# Lab notebook: an antibody Fv against a Vagococcus polyketide cyclase

The target is a polyketide cyclase from Vagococcus, possibly one domain of it. The binder is an antibody Fv, with one heavy-chain and one light-chain variable domain.

Target sequence: MKRQSIYQEILNFNVEEIWNIVINQEETSWRSDLIRTEILSEHTFKEYSVLGAKTTFKITKIMENQYYAFDMESSFFKGYWYGEFIQLGDQSTKIIFFEKIYFRNPLVYLMSFFKLHLKEIQKKYVEDLKKSLTNQKKELK

Starting antibody, heavy-chain then light-chain: VH: QVQLLESGAVLARPGTSVKISCKASGFYYSYYDDHWVKQRPGQGLEWIGGNEPAPGPPMYDPKFQGRVTITADTSTSTVFMELSSLRSEDTAVYYCARFVPPRTPYWGQGTLVTVSS VL: DIQMTQSPSSLSASVGDRVTITCKASQDASNILSWYQQKPEKAPKSLIYYATLLRDGVPSRFSGSGSGTDYTLTISSLQPEDFATYYCLQDSITPETFGGGTKVEIK

Folding the sequences together gives this model.
Amino acid sequence: MKRQSIYQEILNFNVEEIWNIVINQEETSWRSDLIRTEILSEHTFKEYSVLGAKTTFKITKIMENQYYAFDMESSFFKGYWYGEFIQLGDQSTKIIFFEKIYFRNPLVYLMSFFKLHLKEIQKKYVEDLKKSLTNQKKELK
Amino acid sequence: QVQLLESGAVLARPGTSVKISCKASGFYYSYYDDHWVKQRPGQGLEWIGGNEPAPGPPMYDPKFQGRVTITADTSTSTVFMELSSLRSEDTAVYYCARFVPPRTPYWGQGTLVTVSS
Amino acid sequence: DIQMTQSPSSLSASVGDRVTITCKASQDASNILSWYQQKPEKAPKSLIYYATLLRDGVPSRFSGSGSGTDYTLTISSLQPEDFATYYCLQDSITPETFGGGTKVEIK
Repeated sequence: MKRQSIYQEILNFNVEEIWNIVINQEETSWRSDLIRTEILSEHTFKEYSVLGAKTTFKITKIMENQYYAFDMESSFFKGYWYGEFIQLGDQSTKIIFFEKIYFRNPLVYLMSFFKLHLKEIQKKYVEDLKKSLTNQKKELK
Repeated sequence: QVQLLESGAVLARPGTSVKISCKASGFYYSYYDDHWVKQRPGQGLEWIGGNEPAPGPPMYDPKFQGRVTITADTSTSTVFMELSSLRSEDTAVYYCARFVPPRTPYWGQGTLVTVSS
Repeated sequence: DIQMTQSPSSLSASVGDRVTITCKASQDASNILSWYQQKPEKAPKSLIYYATLLRDGVPSRFSGSGSGTDYTLTISSLQPEDFATYYCLQDSITPETFGGGTKVEIK
């Protein structure tokens, strides 16, 4: 019982700027969907969503400025996420974010088609990311 | 690099079973999906079933449900597909494929199964 | 189940021609769509993943486009080695389904 989604966009920012926000699990206030993030170990963190969801993440691969991946687990599902970061120019980066979710039972799986909109969640994440990137440029003055 | 090596060609009689192996090497991912694909002579590709995620419980196309069994031996990095109650239309090449993020599936070389009386 | 309708089933073209192959899904495939090239008596070779991404080592004359239910493989300038059969595959929803294939013959 799986669901998956991919999100791709070209962002008008340098790859390092995007990477440094995405990789930093110690500062996640830019995320509008989170109450907080708790670092559990060097490669493990936990997110507390505004809707009450608690999700544990285990980092599985880091390739600086290129690739970031982690496993995800909650009471409702397990899965994984990865991001590719492709530098197209000094201020142009293609991001490719993918996630795959495996549900623990059939009823949760059926309900997910009405309550879990993976593409919209990915869009919101990228919207928050773009806001954070724009604010950082304003603060450089 | 991911490499998939399938077992050799099989000549079988109708009504019997065949078990094909697919040995994987060159990967390190925690999650991956294993797939089996059928191709009859001169025909297109047809999905049989797979483990999503491997080595978890298999899922099958309804056309093969009840005749196909997909199993795995994680200690040898080998996936197996057993097809029972063989018929003449089961004469085909059988491929294993593995999705390893972020890449699309890697393919085995194919196993020819010939069903003849 | 998602049904994949691939067209055309075959085509003939000259070296240098632009070739376009389409796959239509019966419902949204969420860009989890791959393109494969298969030569006679060989295993399929991955060309495009996630609808648009070119796999390493695949010539840049190959490109993928589309979203939702409509997907396209384009060969911008056909070469003699591109004579093959091409398949799309959706992996958005189980069971996975292939398109019927497109045989490309070079005149």

Residues are numbered sequentially along each chain as shown. Structures and binding changes alike come from a structure prediction model's view of each variant's interface; nothing here is measured.

The site is mostly a strand surface. Lysines (Lys2, Lys94, Lys100) lie among tyrosines (Tyr67, Tyr80, Tyr82, Tyr102) and a greasy patch (Ile6, Ile96, Phe98), with acidic Asp71 and Glu84 nearby. In the starting model, heavy-chain Asp33 and Glu52 pair with target Lys100 and Lys2, while heavy-chain Pro101 and Pro102 cover target tyrosines. Light-chain Tyr50 sits on the greasy patch, and light-chain Asp91 pairs with target Lys2.

Each candidate is compared with the reference, the best design so far, which begins as the starting antibody.

## 1. Heavy-chain M59K / light-chain I32Y

In the presence of M59K/I32Y, predicted binding to the target appears diminished, and the reference stays. Heavy-chain Met59 (CDR-H2) only grazes target Met1, whereas light-chain Ile32 (CDR-L1) packs against target Gln4 and Ile6. The model does not place either new side chain reliably. Tyrosine's bulk and polar hydroxyl may suit the space beside Ile6 less well than isoleucine, but the pair cannot be separated.

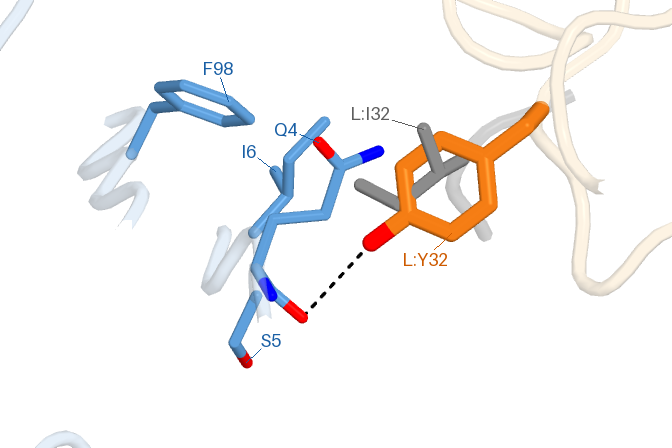
Light-chain I32Y near target Gln4, Ser5, Ile6 and Phe98, with the old side chain gray, the new one orange and the target blue. These views use one predicted model apiece and draw its polar contacts as dashes; the discussion ignores those that don't recur across predictions.

## 2. Heavy-chain P53A / light-chain D91S

For the P53A/D91S variant, predicted affinity falls relative to the reference, which is kept. Heavy-chain Pro53 (CDR-H2) packs on target Tyr102. Light-chain Asp91 (CDR-L3) forms a salt bridge with target Lys2, and its backbone hydrogen-bonds to target Gln4. The replacements' positions are uncertain. Serine cannot supply aspartate's negative charge, a likely cost beside a lysine, though alanine's smaller surface may also contribute.

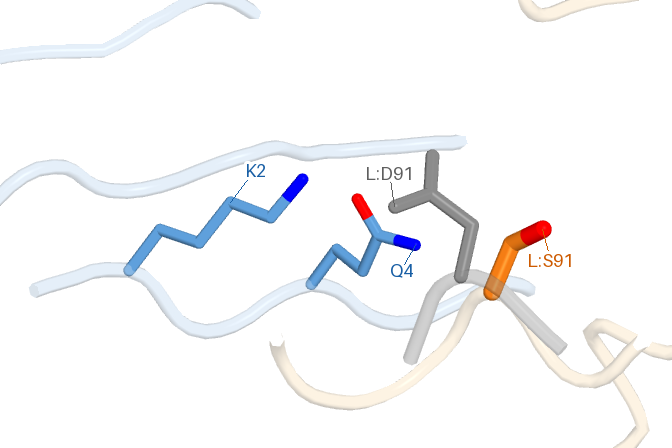
Light-chain D91S beside target Lys2 and Gln4.

## 3. Heavy-chain S30T / E52R and light-chain T52A / D91F

The candidate bearing these four mutations is predicted to underperform the reference, which remains in place. Heavy-chain Ser30 (CDR-H1) makes only slight contact with target Thr60 and Asp71. Heavy-chain Glu52 (CDR-H2) packs on target Lys2 and forms a salt bridge with it; light-chain Thr52 (CDR-L2) hydrogen-bonds to target Gln8; light-chain Asp91 also pairs with Lys2. No new contacts can be read with confidence. Replacing two acids near Lys2, one of them with a positive arginine, probably hurts, but no single mutation can be blamed.

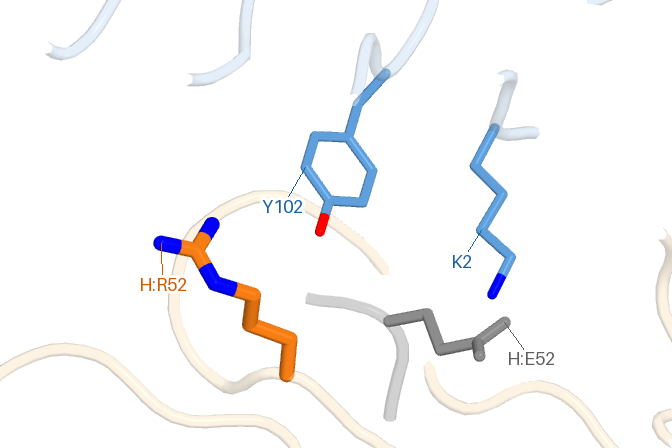
Heavy-chain E52R near target Lys2 and Tyr102, with the variant laid onto the earlier design's pose.

## 4. Heavy-chain Y29F

Note re Y29F: it is predicted to weaken affinity for the target, so the reference is unchanged. The mutation removes one hydroxyl from CDR-H1. Heavy-chain Tyr29 has no steady target contact to lose, and the placement of Phe29 is unreliable. The contacts offer no explanation.

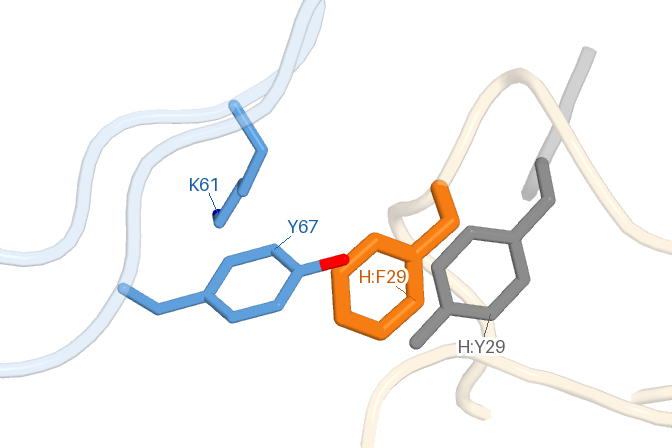
Heavy-chain Y29F, drawn with target Lys61 and Tyr67.

## 5. Heavy-chain P53M

In the presence of P53M, predicted binding appears diminished, and the reference carries on. Here heavy-chain position 53 changes alone. Proline packs on target Tyr102; methionine is longer and more flexible, and the model gives it no dependable position. Proline's compact, rigid ring may simply suit this tyrosine better, which would also fit the earlier result with alanine.

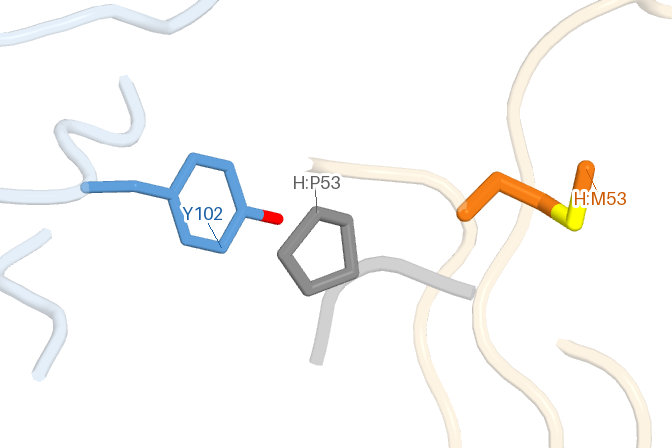
Heavy-chain P53M near target Tyr102, with the variant laid onto the earlier design's pose.

## 6. Heavy-chain E52M / light-chain D91Y

For the E52M/D91Y variant, predicted affinity falls relative to the reference, which stays. Both original residues form salt bridges with target Lys2, one from each antibody chain. Neither methionine nor tyrosine carries a negative charge, so the likely loss is charge pairing, although the new side chains are not confidently modelled and their effects remain joined.

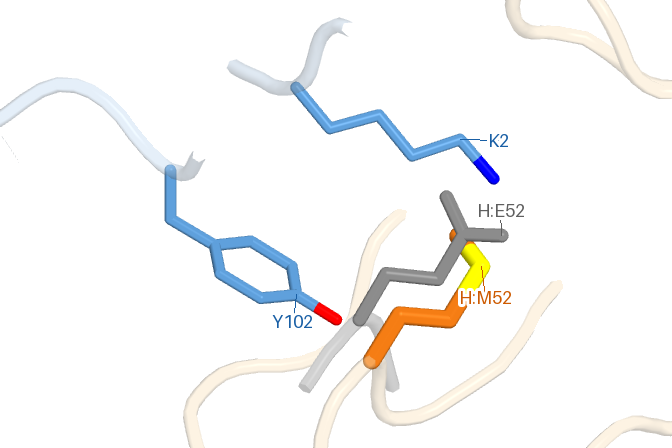
Heavy-chain E52M near target Lys2 and Tyr102, with the variant laid onto the earlier design's pose.

## 7. Heavy-chain Y29F / Y31R and light-chain N31D / T94D

The candidate bearing these four mutations is predicted to outperform the reference, and all four are carried forward. Heavy-chain Tyr31 (CDR-H1) packs on target Asp71, Gly79 and Tyr80; Arg31 keeps Tyr80 and adds a salt bridge with Asp71. Light-chain Thr94 (CDR-L3) only brushes target Lys2, while Asp94 packs on it and forms a salt bridge. Heavy-chain Phe29 and light-chain Asp31 make no steady contact. Heavy-chain Glu52 now packs on target Tyr102 rather than Lys2. The two new opposite-charge pairs probably help, but the set is untested piece by piece.

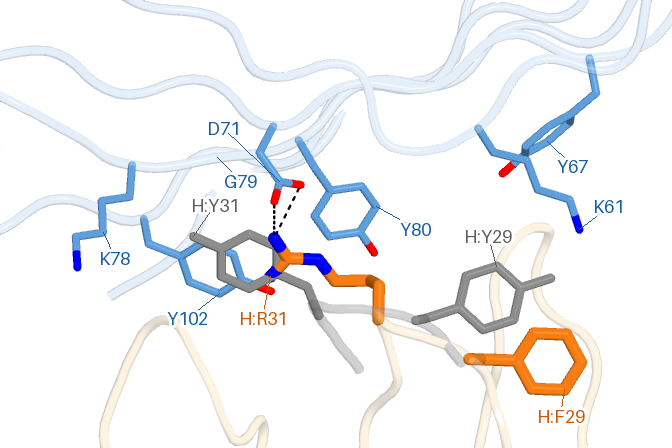
Heavy-chain Y31R and Y29F among target Lys61, Tyr67, Asp71, Lys78, Gly79, Tyr80 and Tyr102.

## 8. Light-chain Y50S / L53F

Note re Y50S/L53F: it is predicted to weaken affinity for the target by a large margin, so the reference holds. Light-chain Tyr50 (CDR-L2) packs on target Ile6 and Phe98 and hydrogen-bonds to target Tyr82. Light-chain Leu53, in the same loop, packs on target Ile96. Neither replacement has a trustworthy position. Serine is too small to replace tyrosine's broad aromatic surface, a plausible major loss, but the larger Phe53 may share the blame.

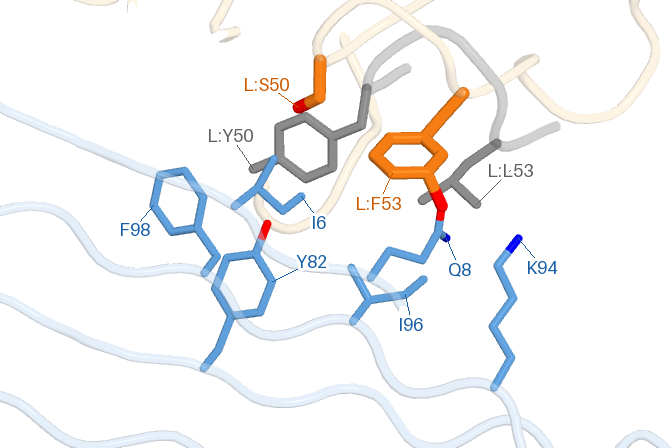
Light-chain Y50S and L53F near target Ile6, Gln8, Tyr82, Lys94, Ile96 and Phe98.

## 9. Light-chain D91T / S92T

In the presence of D91T/S92T, predicted binding appears diminished, and the reference is retained. In this reference, light-chain Asp91 holds target Gln4 through its backbone, and Thr91 does the same. Light-chain Ser92 touches Gln4 only lightly; Thr92 adds a similarly slight contact with target Lys2. These nearly unchanged contacts do not explain the decline.

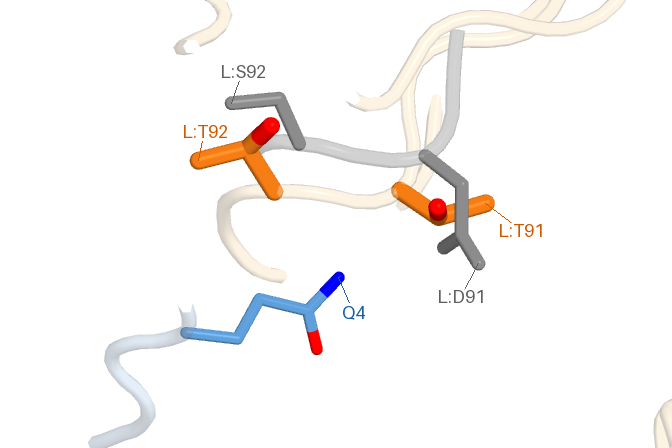
Light-chain D91T and S92T beside target Gln4.

## 10. Heavy-chain P101S / R103G

For the P101S/R103G variant, predicted affinity falls relative to the reference, which is unchanged. Heavy-chain Pro101 (CDR-H3) packs on target Tyr80 and Tyr82, but Ser101 keeps only Tyr80. Heavy-chain Arg103 loses its faint contact with Tyr82 on becoming glycine, and neighbouring Pro102 no longer packs on target Glu84. New packing by heavy-chain Glu52, Pro55 and Met59, on target Lys2, Arg104 and Met1, does not compensate. Smaller side chains probably cover the tyrosines less well.

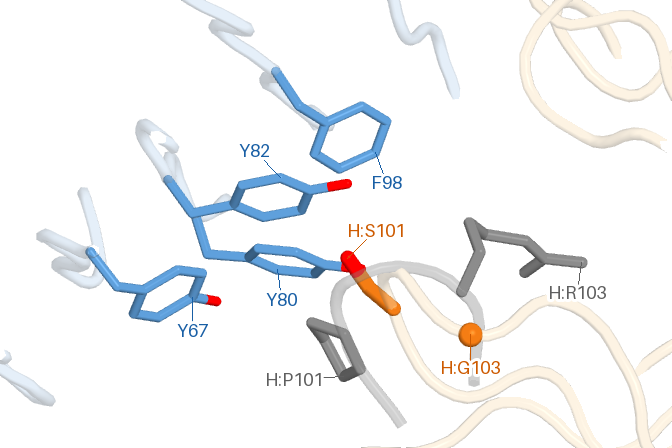
Heavy-chain P101S and R103G near target Tyr67, Tyr80, Tyr82 and Phe98.

## 11. Light-chain D91S

The candidate bearing D91S alone is predicted to underperform the reference, which stays. The backbone hydrogen bond to target Gln4 survives, so the listed contacts do not account for the loss. Removing a negative charge near target Lys2 may still matter, even without a direct salt bridge from Asp91 in this reference.

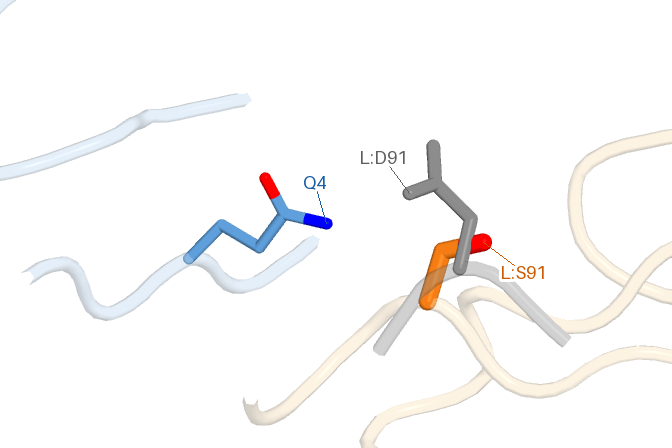
Light-chain D91S beside target Gln4.

## 12. Heavy-chain D33Q / light-chain S92H

Note re D33Q/S92H: it is predicted to improve affinity for the target, and both mutations join the reference. Heavy-chain Asp33 (CDR-H1) has only a marginal contact with target Lys100 by this stage, while Gln33 hydrogen-bonds to target Tyr80. Light-chain His92 gains a backbone hydrogen bond to target Gln4. Heavy-chain Glu52 also hydrogen-bonds to and packs on Tyr80, as heavy-chain Pro101 gives up its packing there. Added polar contacts may explain the gain, without showing which mutation matters more.

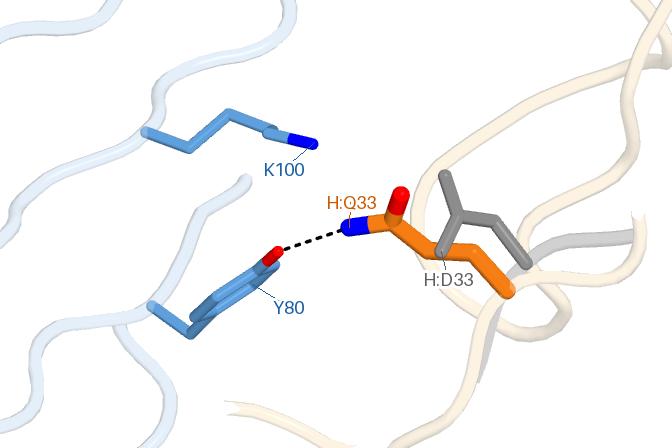
Heavy-chain D33Q near target Tyr80 and Lys100.

## 13. Light-chain L53S

In the presence of L53S, predicted binding appears greatly enhanced, and the mutation is carried forward. Light-chain Leu53 packs on target Ile96; Ser53 trades that greasy contact for a hydrogen bond to target Lys94. A small polar side chain probably suits the lysine better. As the only change, L53S can take the credit.

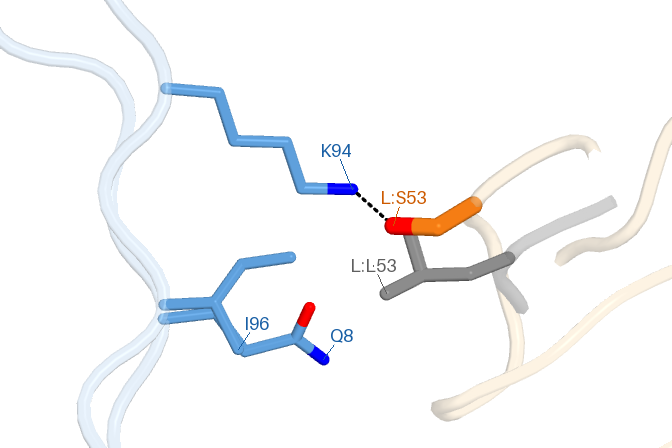
Light-chain L53S near target Gln8, Lys94 and Ile96.

## 14. Heavy-chain Q33E / light-chain D91S

For the Q33E/D91S variant, predicted affinity rises relative to the reference, and both mutations are adopted. Heavy-chain Gln33 hydrogen-bonds to target Tyr80; Glu33 instead forms a salt bridge with target Lys100. Light-chain Ser91 keeps the backbone hydrogen bond to target Gln4. Heavy-chain Glu52 exchanges its Tyr80 hydrogen bond for packing on target Tyr102. The new charge pair probably outweighs any cost of D91S, which fared worse alone in an earlier reference, but the two are not separated here.

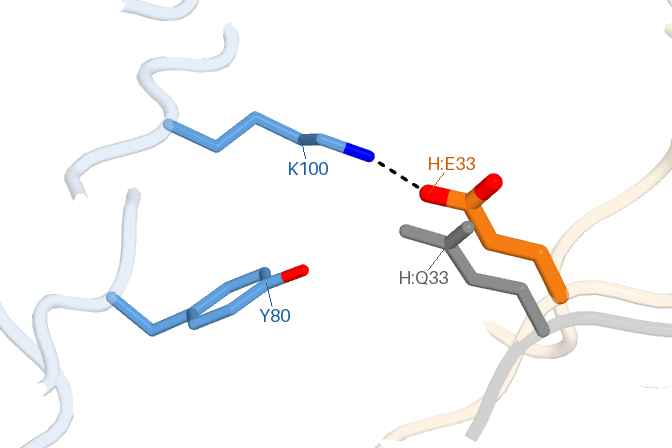
Heavy-chain Q33E near target Tyr80 and Lys100.

## The best design

This last candidate is the overall best, predicted to bind far better than the starting antibody.

Final antibody, heavy-chain then light-chain: VH: QVQLLESGAVLARPGTSVKISCKASGFYFSRYEDHWVKQRPGQGLEWIGGNEPAPGPPMYDPKFQGRVTITADTSTSTVFMELSSLRSEDTAVYYCARFVPPRTPYWGQGTLVTVSS VL: DIQMTQSPSSLSASVGDRVTITCKASQDASDILSWYQQKPEKAPKSLIYYATSLRDGVPSRFSGSGSGTDYTLTISSLQPEDFATYYCLQSHIDPETFGGGTKVEIK

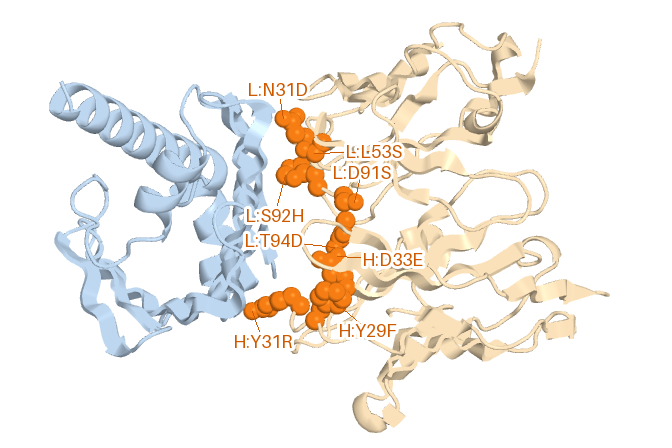
The whole final complex, with the target pale blue, the antibody pale orange and the side chains changed from the start shown as orange spheres.

## What this target wants from a binder

The predictions favor charges matched to the target's own. Acids suit the lysines: in the final model, heavy-chain Glu33 pairs with target Lys100, heavy-chain Glu52 with Lys2 and Lys100, and light-chain Asp94 with Lys2. Heavy-chain Arg31 answers target Asp71. Replacing Glu52 with arginine or methionine coincides with losses, though always alongside other changes.

Light-chain position 53 favors a small polar side chain near target Lys94; serine there gives the clearest single gain. Light-chain Tyr50 appears worth keeping for its aromatic surface and its hydrogen bond to target Tyr82, and light-chain Ile32 for its fit against Ile6, but both were tested only in combinations. On the heavy chain, the predictions favor proline at 53, and probably at 101, where it packs on target tyrosines.

Some positions depend on context. Light-chain D91S loses alone yet belongs to the best design, and heavy-chain Y29F loses alone yet sits in a winning set. Both are best retested in the final design before being treated as rules.